# Substitutions in a minibinder against an HNH endonuclease

The target was an HNH endonuclease from Betaproteobacteria.

Target sequence: MSDVTEVHQEKETLSVEVNIPGHAPRTTTALFARTRKILLEREGARCFICNATAEQSGHPLEAHHHPIERSLAEMIDWDRFKQDAQAGYWGPNIQAFDWASFTDWTQFVDDMTVNGMLVCRTHHTAKDSGIHTLPFPLWVAQKYAKEGYAFSDLETIHHYDVDVK

Starting binder: SRRRRIRREIRREIRRISREADENPDDPVVLYNLLMEAFELMRYLVRTLGDDKELYRMIKRLILKIQRYHFGDR

Every structure and every verdict on binding came from a computed prediction of the interface, not from measurement.

## 1. Pro28 to Val

Binder Pro28, in helix 2, rested against target Tyr89. Valine made a poorer predicted binder than the starting design, which remained the reference, the best design so far. The mutant could not be placed reliably; proline's rigid ring may have suited the aromatic contact.

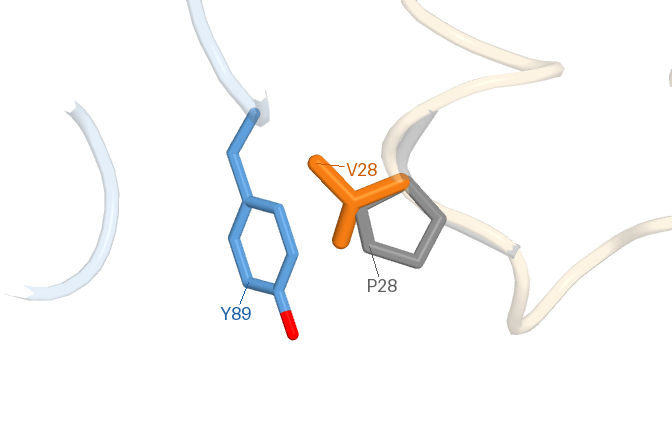
Pro28 to Val overlaid on the reference pose beside target Tyr89, with the old side chain gray, the new one orange and target residues blue. Here and below, any dashes link polar atoms that lie close in one sampled model; the text follows the consensus of the predictions, so the two can differ.

## 2. Arg43 to Leu and Lys60 to Asn

Binder Arg43, in helix 2, touched target Phe48 and Ile49 and hydrogen-bonded to the Phe48 backbone. Binder Lys60, in helix 3, bonded to the backbone of target Asp128. The modelled interaction got weaker, with no dependable pose. Leucine's side chain cannot donate a hydrogen bond and asparagine is short, so either could have been responsible.

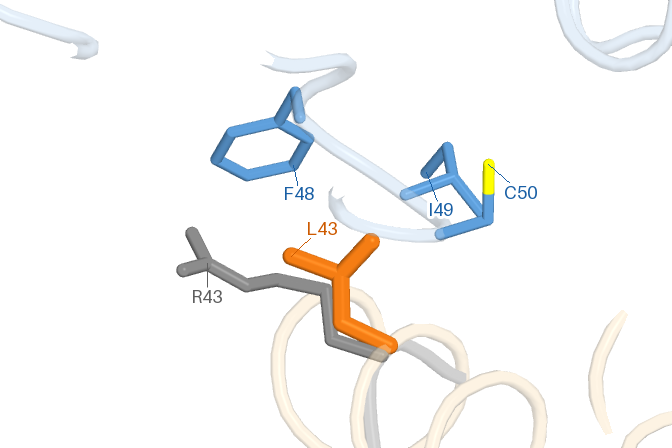
Arg43 to Leu overlaid on the reference pose, with target Phe48, Ile49 and Cys50.

## 3. Lys60 to Asn

This mutant changed only the lysine that reached target Asp128. It too was a poorer predicted binder, and its placement was uncertain. That backbone contact probably depended on lysine's length or charge.

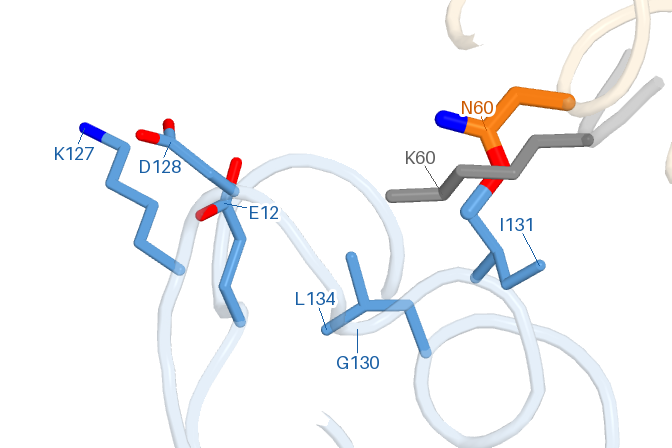
Lys60 to Asn near target Asp128, Ile131 and Leu134.

## 4. Asp51 to Leu

Asp51 lay in a binder loop, with no lasting target contact. Leucine weakened the modelled interaction and left the pose unresolved. Contacts did not explain this, although aspartate generally suits exposed turns better.

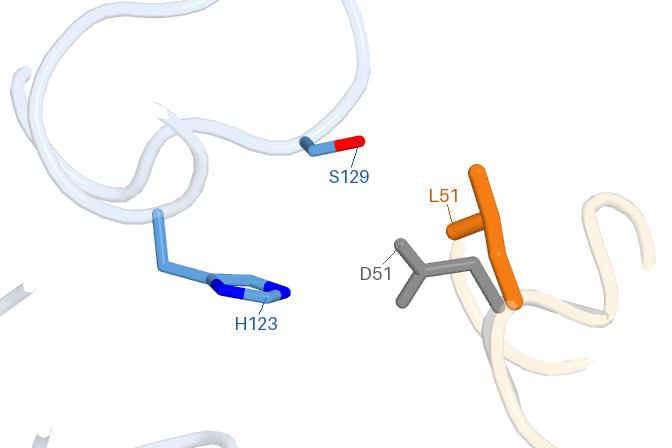
Asp51 to Leu overlaid on the reference pose, with target His123 and Ser129.

## 5. Ile59 to Val and Leu64 to Asp

In binder helix 3, Ile59 had no consistent partner, while Leu64 nestled among target Leu14, Leu134, Trp139 and Tyr160. The pair gave a poorer predicted binder with no reliable placement. A charge in that hydrophobic patch was the likelier cause, but neither substitution was tested alone.

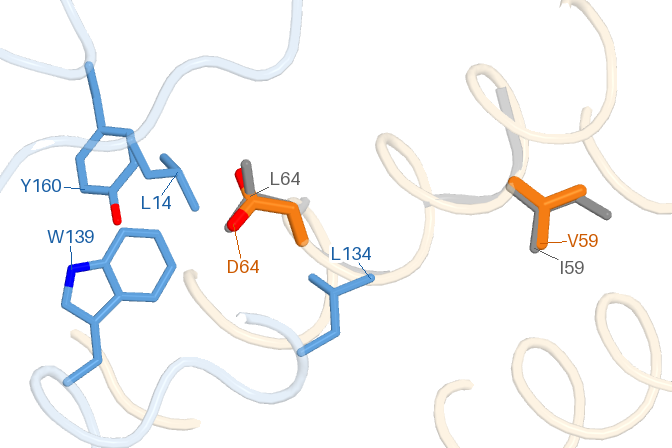
Leu64 to Asp and Ile59 to Val overlaid on the reference pose, with target Leu14, Leu134, Trp139 and Tyr160.

## 6. Val46 to Leu

Binder Val46, in helix 2, sat against target Ile49 and Cys50. With leucine, the modelled interaction got weaker and no clear pose emerged. Extra aliphatic bulk apparently did not suit this spot.

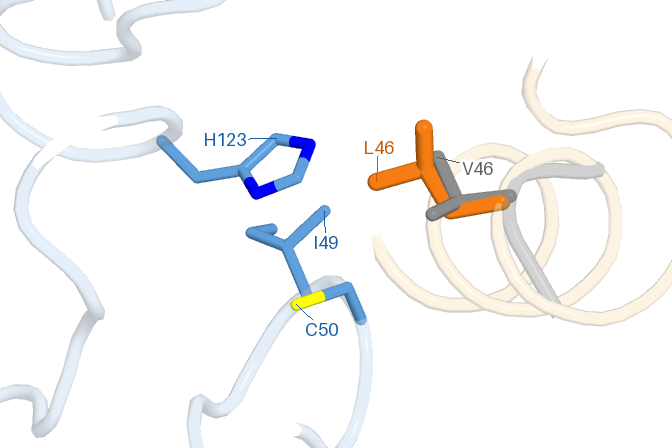
Val46 to Leu overlaid on the reference pose, with target Ile49, Cys50 and His123.

## 7. Val46 to His

The same valine, beside target Ile49 and Cys50, became histidine. This mutant was a far better predicted binder and became the reference. His46 touched only Cys50, the binder shifted, and its Arg47 lost a hydrogen bond to the target Phe48 backbone. A flat, polar ring may have allowed better seating, though the contacts alone did not explain the gain.

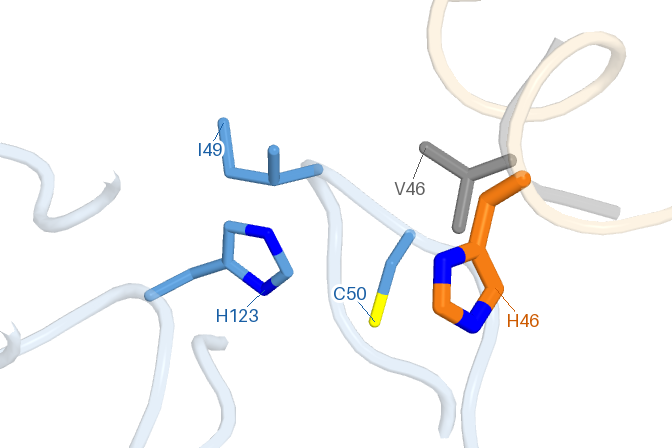
Val46 to His beside target Ile49, Cys50 and His123.

## 8. Phe39 to Tyr and Asp73 to Val

Binder Phe39, in helix 2, leaned on target Phe48 and Ile49; Asp73, in the binder's tail, had no regular contact. The modelled interaction got much stronger, and both substitutions were carried forward. Tyr39 kept the same partners, while Val73 reached target Trp139. Trading a charge for hydrophobic contact plausibly helped, but the two effects were not separated.

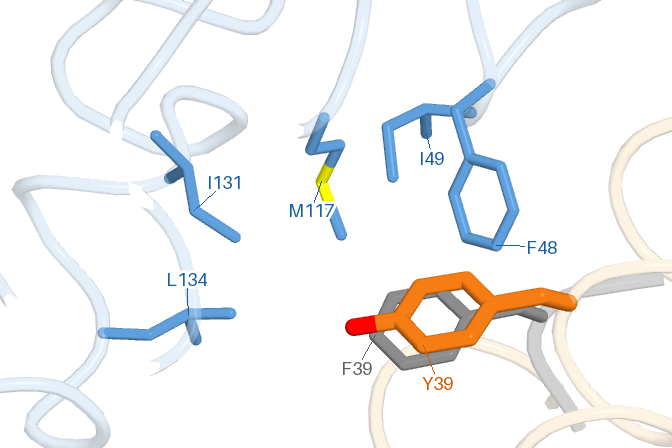
Phe39 to Tyr among target Phe48, Ile49 and Met117.

## 9. Arg68 to Ser

Binder Arg68, in helix 3, lay against target Trp139. Predicted binding was about the same with serine, so the reference kept arginine. Ser68 still touched Trp139, suggesting that neither length nor positive charge was essential here.

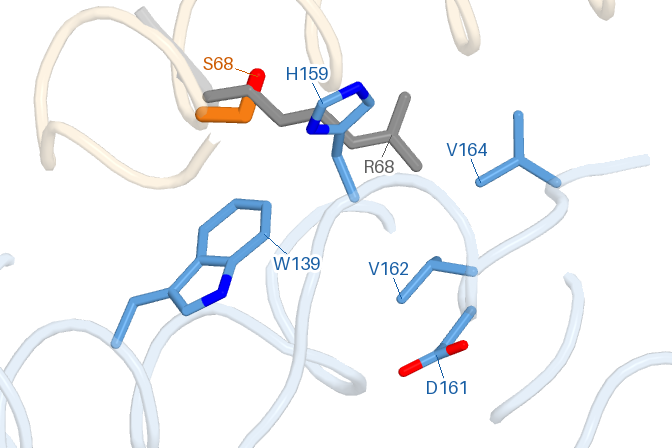
Arg68 to Ser near target Trp139 and His159.

## 10. Arg68 to Leu

Next, that arginine beside target Trp139 became leucine. The result was a poorer predicted binder. Leu68 still met Trp139, but the pose moved. Since serine was tolerated, this position may have preferred a polar side chain.

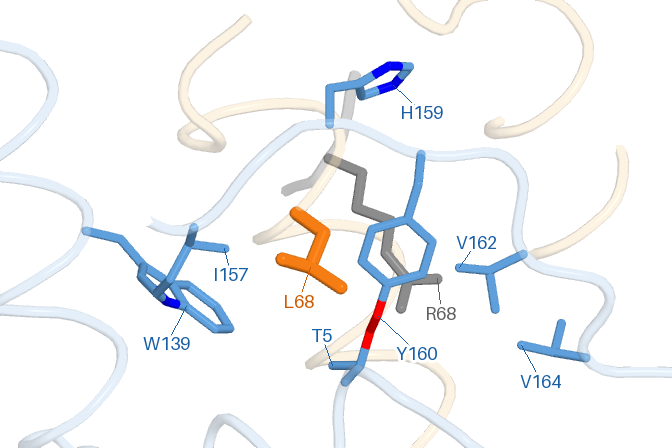
Arg68 to Leu near target Trp139, Ile157 and His159.

## 11. Tyr32 to Arg

Binder Tyr32, in helix 2, covered target Trp90 and Gly91. Arginine made the modelled interaction far weaker, and no trustworthy pose remained. A flexible, charged chain probably could not replace a broad ring lying over tryptophan and glycine.

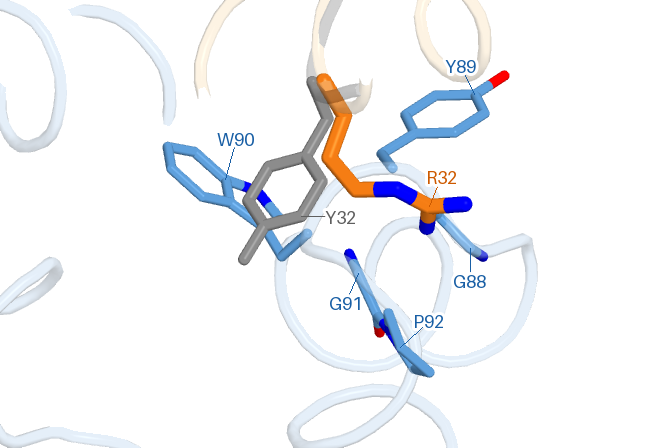
Tyr32 to Arg overlaid on the reference pose, with target Tyr89, Trp90 and Gly91.

## 12. Pro28 to Phe and Arg68 to His

Binder Pro28 touched target Tyr89, and binder Arg68 touched target Trp139. Replacing both produced a far poorer predicted binder whose position was uncertain. The earlier valine result cast suspicion on losing proline, but histidine could also have contributed.

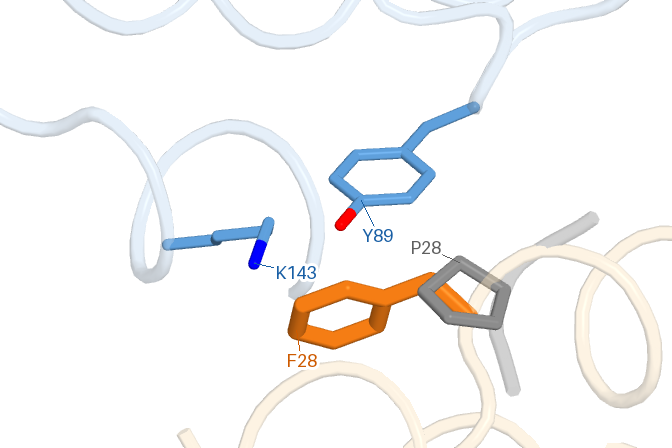
Pro28 to Phe with target Tyr89 and Lys143.

## 13. His46 to Tyr and Tyr56 to Glu

Binder His46 contacted target Cys50, while binder Tyr56, in helix 3, hydrogen-bonded to target His123 and touched Ser129. The modelled interaction was essentially unchanged in strength, and neither substitution was kept.

Tyr46 met target Ile49 and Cys50 and took over the His123 bond, whereas Glu56 made no lasting contact. In the shifted pose, binder Val29 reached target Gly88, binder Phe71 reached target Val4, and binder Arg68 formed a salt bridge with target Glu6. Gains and losses may have cancelled.

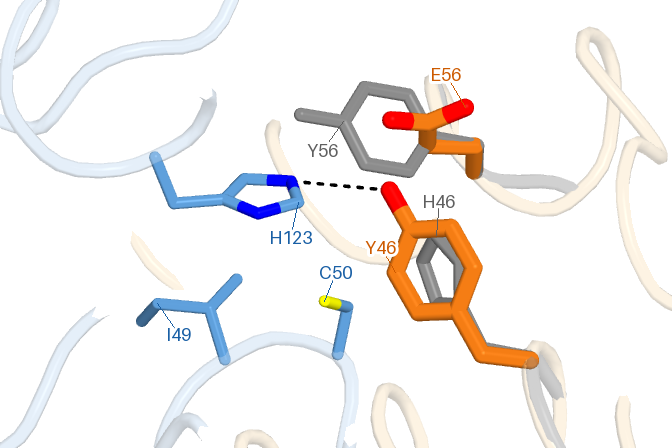
His46 to Tyr and Tyr56 to Glu, with the old binder overlaid on the new pose beside target Ile49, Cys50 and His123.

## 14. Phe71 to Leu

Binder Phe71, in helix 3, sat among target Trp90, Phe136, Trp139, Val140 and Lys143. Leucine gave a better predicted binder, which became the reference. Leu71 retained all those partners, and binder Arg68 gained contact with target His159. A smaller hydrophobic side chain perhaps fitted this aromatic pocket more comfortably.

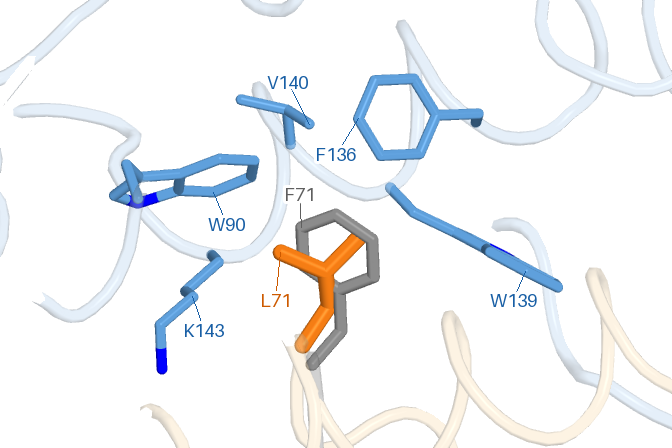
Phe71 to Leu among target Trp90, Phe136, Trp139, Val140 and Lys143.

## 15. Tyr39 to Ile

Binder Tyr39 rested on target Phe48 and Ile49. The modelled interaction weakened with isoleucine. Ile39 kept Phe48 but exchanged Ile49 for target Ile131, which binder Ile63 also reached as the pose changed. An aromatic ring probably spanned this patch better than a short, branched chain.

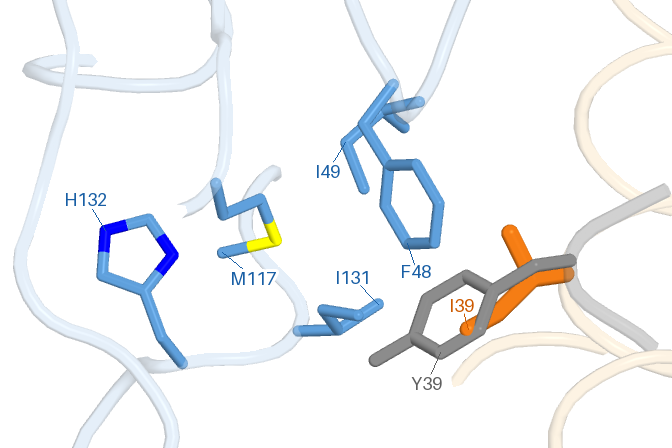
Tyr39 to Ile near target Phe48, Ile49 and Ile131.

## 16. Tyr39 to Phe and Leu71 to Phe

Binder Tyr39, on target Phe48 and Ile49, and binder Leu71, in the pocket around target Trp90 and Trp139, both returned to phenylalanine. This mutant was a poorer predicted binder. Both positions kept their partners, but the binder shifted: its Met36 reached target Phe48 and its Arg68 lost target His159. Undoing Leu71 could have accounted for the decline, leaving the value of the Tyr39 hydroxyl unsettled.

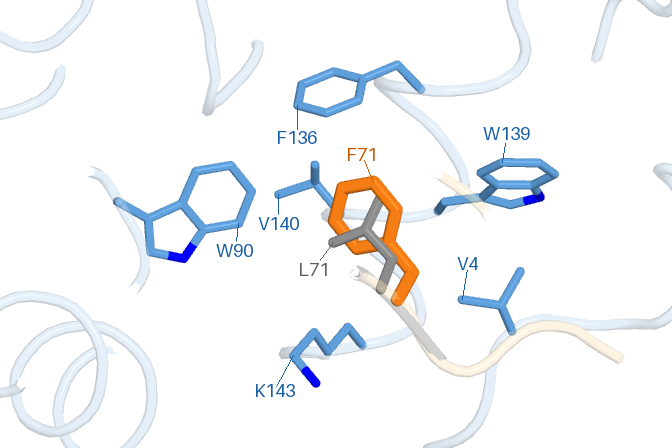
Leu71 to Phe among target Trp90, Phe136 and Trp139.

## What the predictions favored

The best design was mutant 14, a far better predicted binder than the start. It carried Phe39 to Tyr, Val46 to His, Phe71 to Leu and Asp73 to Val.

Final binder: SRRRRIRREIRREIRRISREADENPDDPVVLYNLLMEAYELMRYLHRTLGDDKELYRMIKRLILKIQRYHLGVR

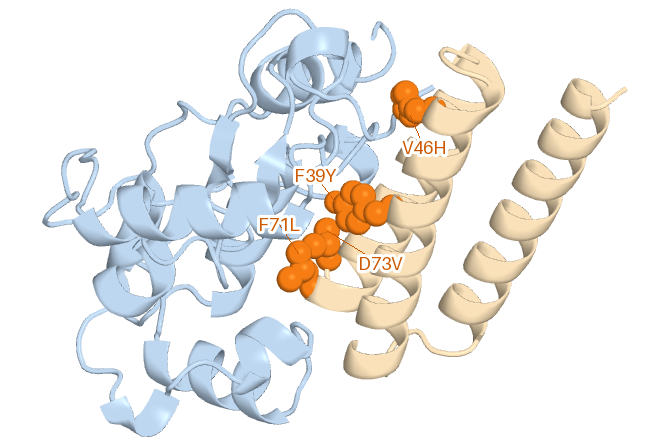
The final complex, with the target pale blue, the binder pale orange and side chains that differ from the start as orange spheres.

Along binder helix 2, the predictions favored rings: Pro28 against target Tyr89, Tyr32 over target Trp90 and Gly91, an aromatic residue at 39 against target Phe48 and Ile49, and histidine, or possibly tyrosine, at 46 beside target Cys50. Around target Trp139 they favored hydrophobic binder residues: Leu64, Leu71 in preference to phenylalanine, and Val73, although positions 64 and 73 changed only in paired substitutions. The binder's long hydrogen-bond donors, Arg43 and Lys60, reached the target backbone at Phe48 and Asp128.

The predictions argued against valine at binder position 28, arginine at 32, isoleucine at 39, asparagine at 60, leucine at 46, 51 or 68, and probably a negative charge at 64.